A minibinder against an SCP2 domain-containing protein from Nitrospirota

The binder covers a surface of this SCP2 domain-containing protein where helices, loops and a short stretch of strand meet. Leucine, isoleucine, methionine and proline side chains lie there among glycines and a few polar or charged residues.

Target sequence: MHRRRYGSRATMTPPALKAFFQALPRALDRDAAEDLDAVYQFDLSGPQGGQYVVKIQDGACVVEEGRHPDPHVTLAMAGEDCMKVLNGQLSGPSVLMSGRLRITGDIGLAMQLKALFPTLT

Starting binder, 66 residues: DLADFLEGLRSFIRLLRENLDQFSGRKRRRRRRIIDRYERDPDSEENIAEGERLVEEVMEEYDFYF

This is the structural model for those sequences.
């Protein structure tokens, strides 16, 4: 069965955000995460998107695909726009003021993402 | 574009209202008043400008980089 390397040429695109979220536990600044108990829901729309839950507790980070029943904060945007933010092509303030990023829940937790994952910039 | 800017402003002001309890008492009262004026008349140029300044202030305060 030709499910993988034989079925198509490797493309640079489909798993980029998934790979990024899967790498987050290794990128966590454990000192910044000390005493933090937070559940982030990322709802990323479009063909490059997906749903990711990022749980931070006891200085550790666990990432799961899917939807959490009661996240502390939810960030919603197009997956394409998320990739542009991560690539430095769009800024967080820009996507917020243009209505491309919607945040619901705890604004303070949303704002801590940079400190929790400093290598994202 | 102007429409996108106004949509973003309205959305962020709503977020600020939902999170007013994260601000100190005097700061909270001032920000509530700005939000109230904006929500009462979001077509007012004065209220839009004041709302925009509040949003910029909050983003700078949190050092927002997302």
């Amino acid at each position: 069965m030709h499910r993988r390397r034989y079925g198509s040429r490797a493309t640079m695109t489909p798993p980029a955000l998934k790979a990024f979220f899967q790498a987050l536990p290794r990128a966590l600044d454990r000192d910044a995460a000390e005493d933090l108990d937070a559940v982030y829901q990322f709802d990323l729309s479009g063909p490059q998107g997906g749903q990711y839950v990022v749980k931070i507790q006891d200085g550790a980070c666990v990432v799961e695909e899917g939807r959490h029943p009661d996240p502390h904060v939810t960030l919603a945007m197009a997956g394409e726009d998320c990739m542009k933010v991560l690539n430095g092509q769009l800024s967080g303030p820009s996507v917020l003021m243009s209505g491309r990023l919607r945040i619901t829940g705890d604004i303070g937790l949303a704002m801590q993402l940079k400190a929790l994952f400093p290598t994202l910039t | 574009d102007l429409a996108d800017f106004l949509e973003g402003l309205r959305s962020f002001i709503r977020l600020l209202r939902e999170n007013l309890d994260q601000f100190s008492g005097r700061k909270r009262r001032r920000r509530r008043r700005i939000i109230d004026r904006y929500e009462r008349d979001p077509d007012s140029e004065e209220n839009i400008a004041e709302g925009e300044r509040l949003v910029e202030e909050v983003m700078e305060e949190y050092d927002f980089y997302f």

The binder meets the target through helix 1, helix 3 and its C-terminal loop. Nothing here is measured: every structure and every outcome is a computed prediction. Each step applies script-chosen substitutions to the baseline, meaning the best design so far, and is compared with it.

Step 1. Predicted affinity after R14P, L15T and V55S is reduced. In the baseline, binder Leu15 rests against target Ile103 and Ile107, binder Val55 against target Met97, and binder Arg14 has no lasting contact. The variant cannot be placed reliably. Proline may disturb helix 1, and the smaller polar side chains may give up hydrophobic contact, but these effects cannot be separated. The starting design stays.

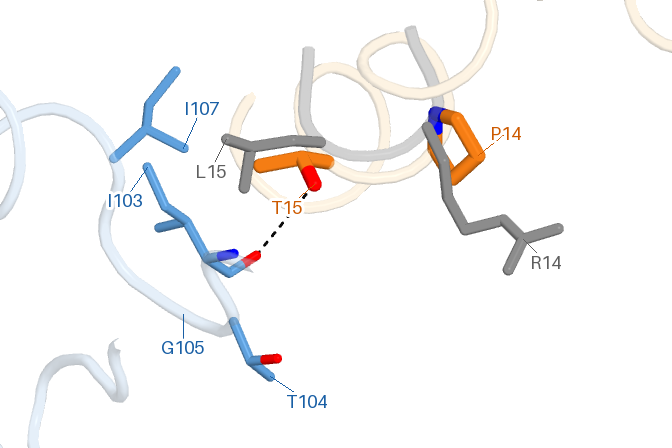
L15T and R14P near target Ile103, Thr104, Gly105 and Ile107, with old side chains in gray, new ones in orange and target residues in blue. Throughout, dashed lines are the polar contacts of just the one model drawn; the text counts only contacts that most of the models share.

Step 2. In the D4G variant, the modelled interaction is strengthened. Binder Asp4, in helix 1, lies against target Ser98, whereas the glycine makes a backbone-to-backbone hydrogen bond with target Gly99. Removing the side chain plausibly lets the two main chains approach. D4G enters the baseline.

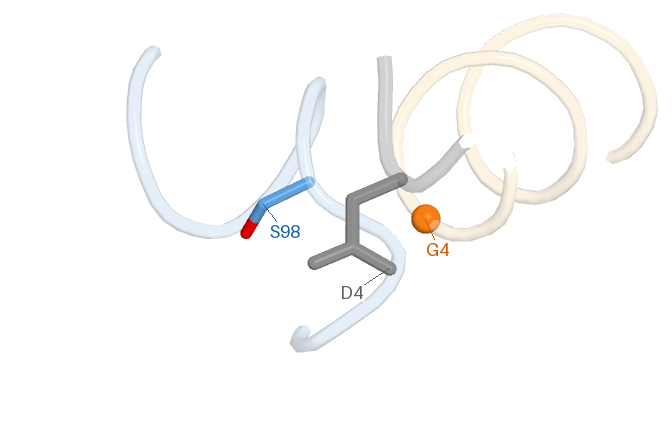
D4G beside target Ser98.

Step 3. If L16K is made, binding is expected to be much poorer. Binder Leu16, in helix 1, only grazes target Ile107, yet the lysine variant has no dependable pose. So light a contact hardly explains the loss; a charge may be unwelcome near the isoleucine, or the leucine may support the binder's own fold. Leucine stays.

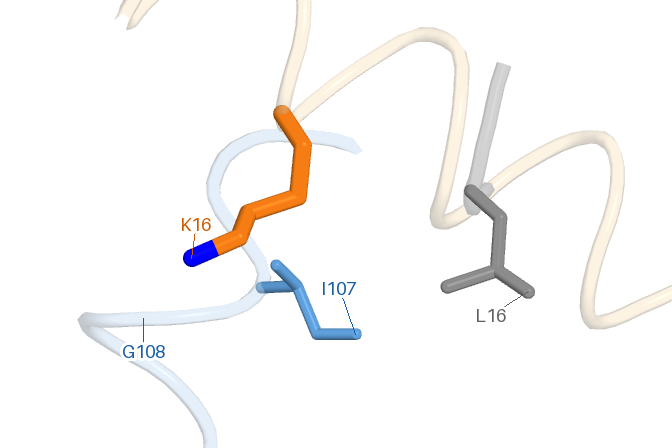
L16K overlaid on the baseline pose, with target Ile107 and Gly108.

Step 4. With M59R and Y62R, computed binding suffers badly. From helix 3, binder Met59 covers target Pro93 and Met97, while binder Tyr62 covers target Ile107, Gly108 and Met111. The variant's placement is uncertain. Two charged side chains probably suit this nonpolar patch poorly, though neither can be blamed individually. Both are dropped.

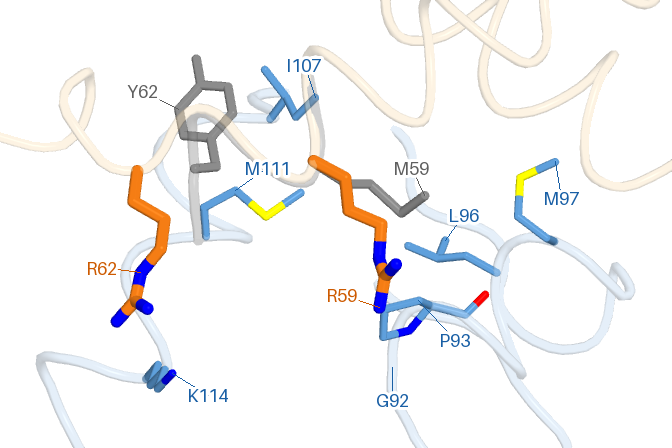
M59R and Y62R overlaid on the baseline pose, with target residues including Pro93, Met97, Ile107 and Met111.

Step 5. The affinity prediction for F64I is a steep decline from the baseline. Binder Phe64, in the terminal loop, sits on target Leu96 and Met111; with isoleucine, no convincing complex emerges. Hydrophobicity alone seems insufficient, since a shorter, branched side chain lacks the reach and flat face of a ring. The baseline stands.

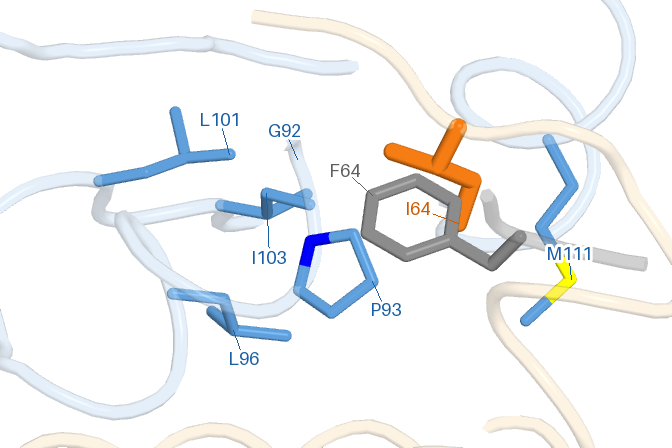
F64I among target Gly92, Pro93, Leu96, Leu101, Ile103 and Met111.

Step 6. Predicted affinity after L15H and Y62E is greatly reduced. Binder Leu15 contacts target Ile103, Thr104 and Ile107, and binder Tyr62 contacts target Ile107, Gly108 and Met111. The variant has no trustworthy pose. Both substitutions bring more polar groups toward target Ile107, a likely cost, although their shares are unknown. Neither is kept.

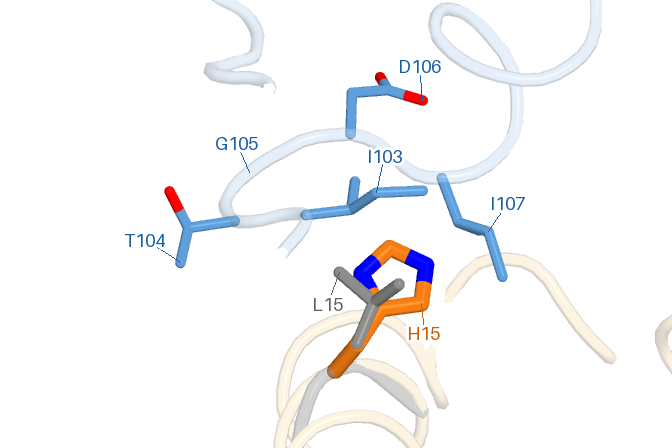
L15H overlaid on the baseline pose, along target Ile103 to Ile107.

Step 7. In the Y65N variant, the computed interaction is strengthened. Binder Tyr65 leans on target Pro93, while the asparagine instead hydrogen-bonds to target Lys114. A small polar side chain may fit this loop position better because it can pair with the nearby lysine. Y65N is carried forward.

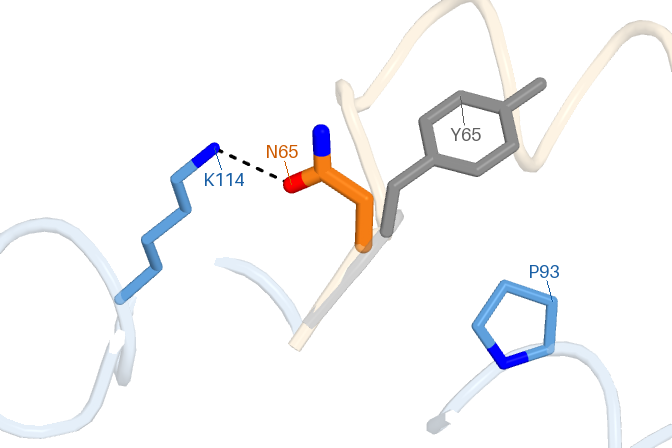
Y65N with target Pro93 and Lys114.

Step 8. If G8I and D63T are made, binding is expected to be far poorer. Binder Gly8 skims target Leu96 and Gly99, and binder Asp63 forms a salt bridge with target Lys114. The variant cannot be positioned with confidence. Isoleucine may crowd the close approach of helix 1, and threonine lacks the charge for the bridge; either could account for the loss. Both are discarded.

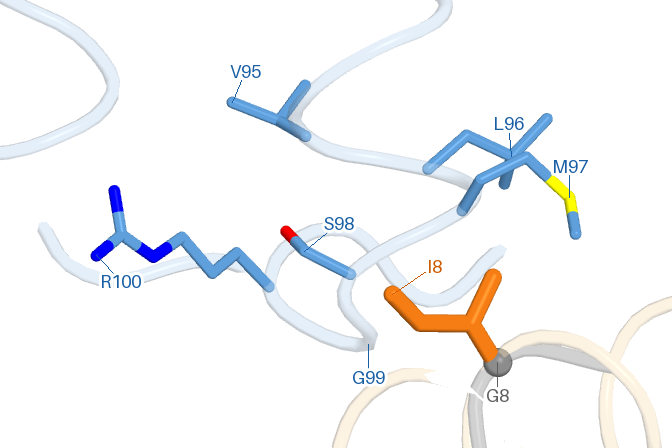
G8I overlaid on the baseline pose, along target Val95 to Arg100.

Step 9. With D63R, F64Y and N65G, modelled binding suffers. The binder loop gives up its salt bridge and hydrogen bond to target Lys114, along with the ring's packing against target Gly92, Pro93, Leu96 and Met111. None of the new residues holds a contact. Binder Phe66 also loses its backbone bond to target Gly92, although binder Leu9 gains contact with target Met97. Charge repulsion, a hard-to-bury hydroxyl and added flexibility could each contribute. The baseline is retained.

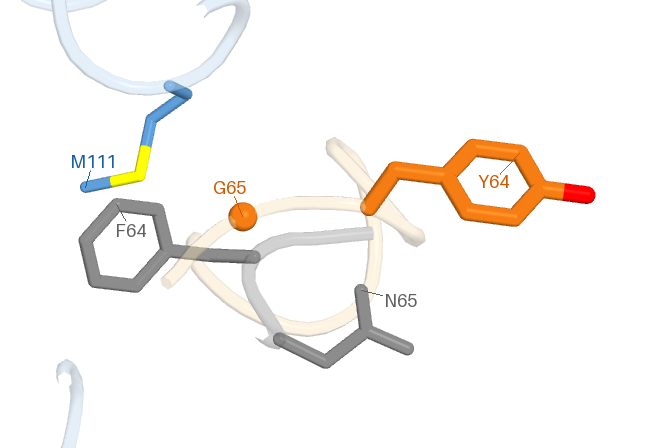
F64Y and N65G near target Met111, with the old binder overlaid on the new pose.

Step 10. The affinity prediction for F64W shows no real departure from the baseline. Binder Phe64 touches target Gly92, Pro93, Leu96 and Met111; tryptophan keeps the last two, and binder Leu9 picks up target Met97. Set beside the isoleucine result, this suggests that the site accepts a broad aromatic face. Phenylalanine remains in the baseline.

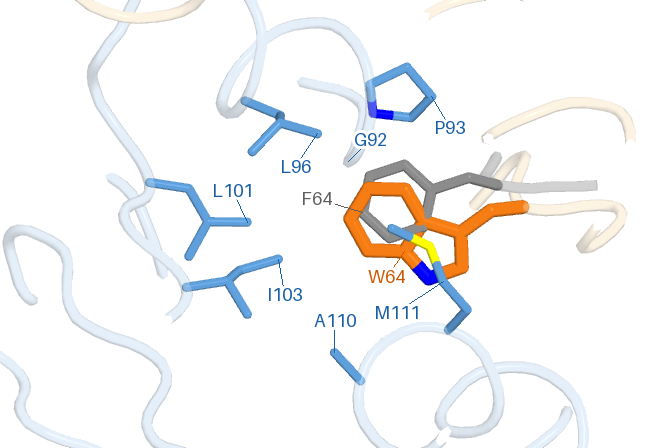
F64W with target residues including Gly92, Pro93, Leu96 and Met111.

Step 11. Predicted affinity after S11N and E18S is improved. In helix 1, binder Ser11 scarcely reaches target Arg102, whereas asparagine settles against it. Binder Glu18 has no stable contact, and its serine replacement brushes target Gly105. Meanwhile, binder Met59 loses contact with target Leu96. The longer reach of asparagine or the removal of a negative charge may help, but neither is tested alone. Both substitutions join the baseline.

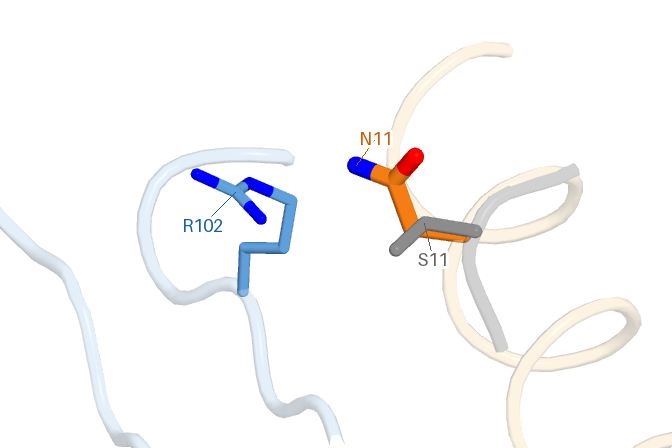
S11N beside target Arg102.

Step 12. In the L15M variant, the modelled interaction is greatly weakened. Binder Leu15 fits against target Ile103, Thor104 and Ile107, and methionine leaves the complex without a reliable arrangement. Since both side chains are hydrophobic and similar in size, the branched shape of leucine probably matters. Leucine is kept.

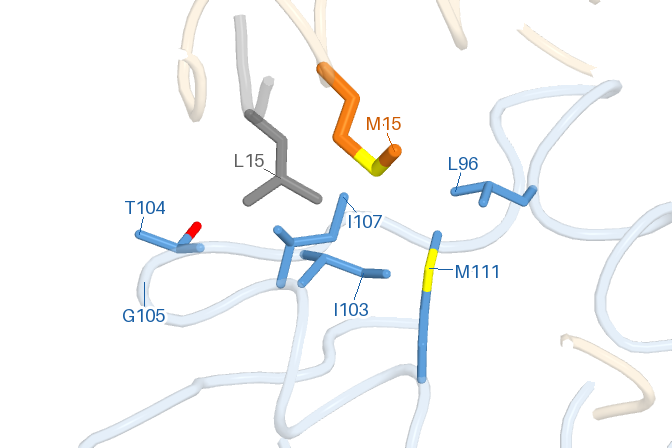
L15M with target residues including Ile103, Thor104 and Ile107.

Step 13. If L16G and F66V are made, binding is expected to be much poorer. Binder Leu16 lightly touches target Ile107, while binder Phe66 lies against target Leu75 and Val85 and shares a backbone hydrogen bond with target Gly92. No clear pose results. Glycine may destabilize helix 1, and valine may be too short to replace the ring. Neither goes forward.

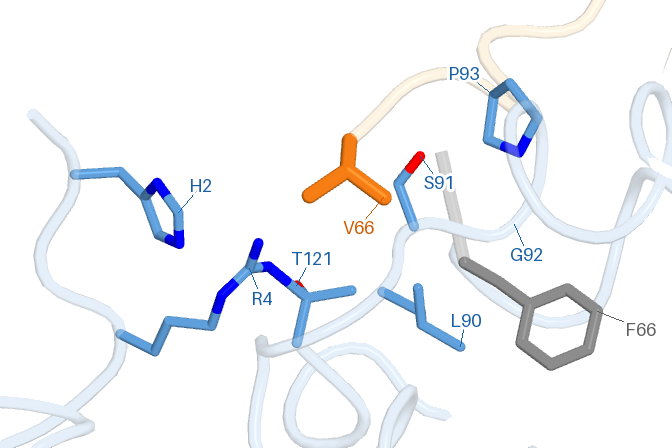
F66V overlaid on the baseline pose, with target residues including Leu90, Ser91, Gly92 and Pro93.

Step 14. With N65M, computed binding suffers. In this baseline, binder Asn65 only skirts target Pro93 and Lys114, and methionine makes equally faint contact with target Lys114 and Thr121. These contacts do not explain the decline, though methionine lacks the amide that could pair with the lysine. Asparagine stays.

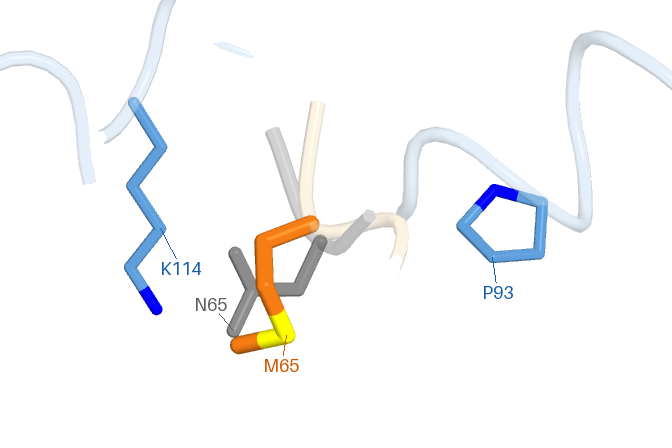
N65M with target Pro93 and Lys114.

Step 15. The affinity prediction for E45P, V55S and F64W is an improvement over the baseline. Binder position 45, in helix 3, has no persistent contact before or after, and binder Ser55 meets target Met97 as valine does. Binder Trp64 keeps the phenylalanine's contacts with target Gly92, Pro93, Leu96 and Met111 and adds Leu101. The wider ring may help, but F64W alone is neutral in step 10, so the gain cannot be assigned to it. All three are adopted.

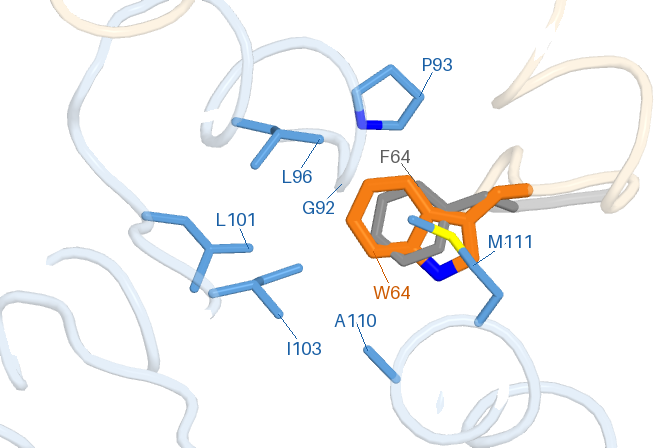
F64W with target residues including Pro93, Leu96, Leu101 and Met111.

Step 16. Predicted affinity after L9H and F66R is sharply reduced. Binder Leu9 presses on target Met97, which histidine hardly reaches. Binder Phe66 contacts target Val85 and Gly92, with a backbone bond to the latter, whereas arginine merely grazes target Lys114. Binder Phe5 also loses target Met97, and binder Asn65 its hydrogen bond to target Lys114. Polar replacements at two hydrophobic contacts appear to loosen their neighbors too. Both are dropped.

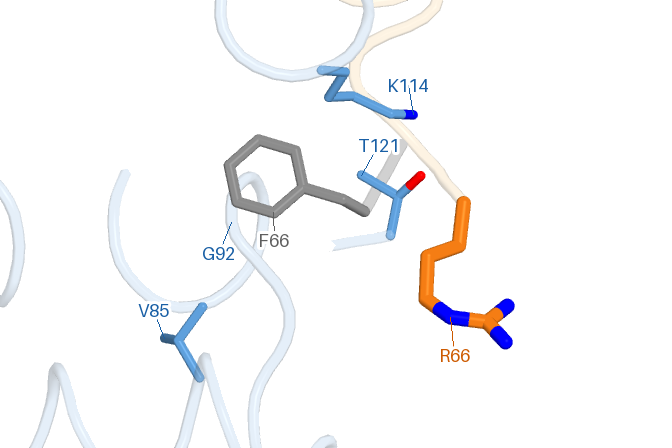
F66R with target Val85, Gly92, Lys114 and Thr121.

Step 17. In the variant with F12W, S18Q and V58Y, the computed interaction is severely weakened. Binder Phe12 nestles among target Leu96, Ile107 and Met111, while binder Ser18 and Val58 just touch target Gly105 and Ile107, respectively. The variant's pose is unresolved. Every replacement is larger, so crowding is plausible, but its source is unknown. The baseline stands.

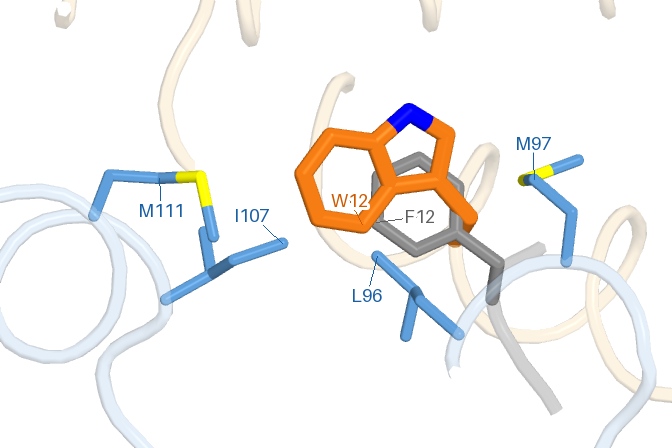
F12W with target Leu96, Met97, Ile107 and Met111.

Step 18. If E7Q and E56Y are made, binding is expected to be better. Binder position 7 gives up a marginal contact with target Gly99. In helix 3, binder Glu56 has no steady partner, but tyrosine lies against target Met97. Binder Gln22 also gains a hydrogen bond to the backbone of target Gly108. Aromatic rings pair well with methionine, which may explain the gain, though removing two negative charges could also matter. Both are carried forward.

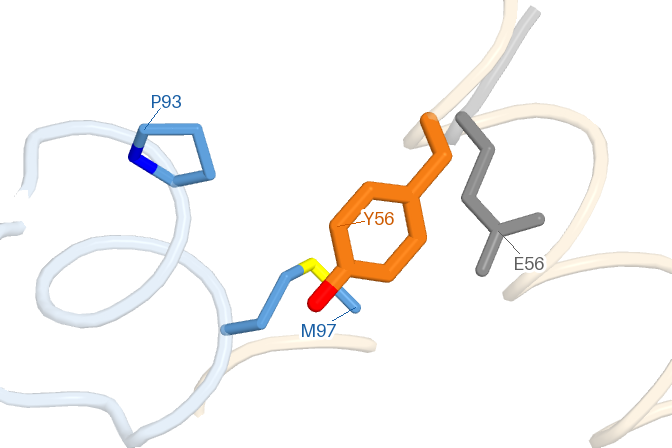
E56Y with target Pro93 and Met97.

Step 19. With F12M, modelled binding is essentially unaffected. Binder Phe12 contacts target Leu96, Ile107 and Met111, whereas methionine only brushes Ile107. Binder Gln22 loses its bond to target Gly108, and binder Asp63 loses both its backbone hydrogen bond and its salt bridge to target Lys114. The thinner contacts do not account for the even result. Phenylalanine is retained.

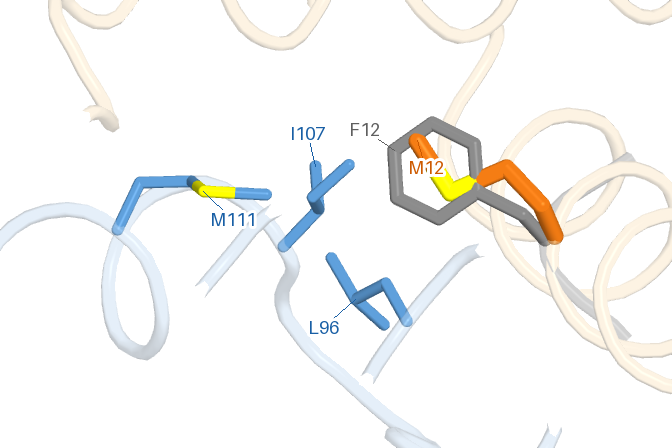
F12M with target Leu96, Ile107 and Met111.

The best design is the baseline from step 18, carrying D4G, E7Q, S11N, E18S, E45P, V55S, E56Y, F64W and Y65N. It is predicted to bind far better than the starting design, and its interface is modelled with confidence.

Final binder: DLAGFLQGLRNFIRLLRSNLDQFSGRKRRRRRRIIDRYERDPDSPENIAEGERLSYEVMEEYDWNF

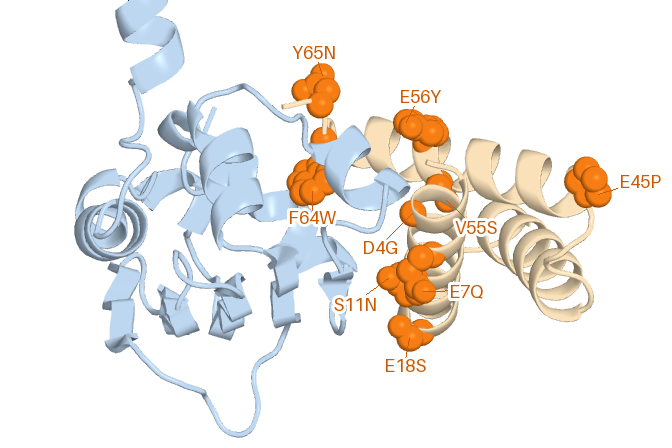
The whole final complex, with the target in pale blue, the binder in pale orange and side chains that differ from the start as orange spheres.

The predictions favor a binder that covers target Leu96, Met97, Ile107 and Met111 with well-fitted hydrophobic side chains. In helix 1, that means leucine at binder position 15, against target Ile103, Thor104 and Ile107, and leucine beside it at 16. Binder position 12 accepts phenylalanine or methionine. Binder Phe5, Leu9, Ser55, Tyr56 and Met59 gather around target Met97, and binder Tyr62 covers target Gly108 and Met111. In the binder's terminal loop, the preference is for tryptophan or phenylalanine at 64 and probably phenylalanine at 66.

Around this core, the favored binder residues are small or polar: Gly4 for a backbone bond to target Gly99, Asn11 against target Arg102, and Asp63 and Asn65 facing target Lys114. Binder Asn19 and Gln22 hydrogen-bond along target Gly105 to Gly108, although neither is varied.

Single substitutions argue against methionine at binder positions 15 and 65, lysine at 16 and isoleucine at 64. Combined substitutions suggest, less firmly, avoiding charge at binder positions 59, 62 and 66, extra bulk at 8 and 12, and loss of the acid at 63. In these predictions, side-chain shape matters alongside hydrophobicity, and even a conservative substitution can be costly.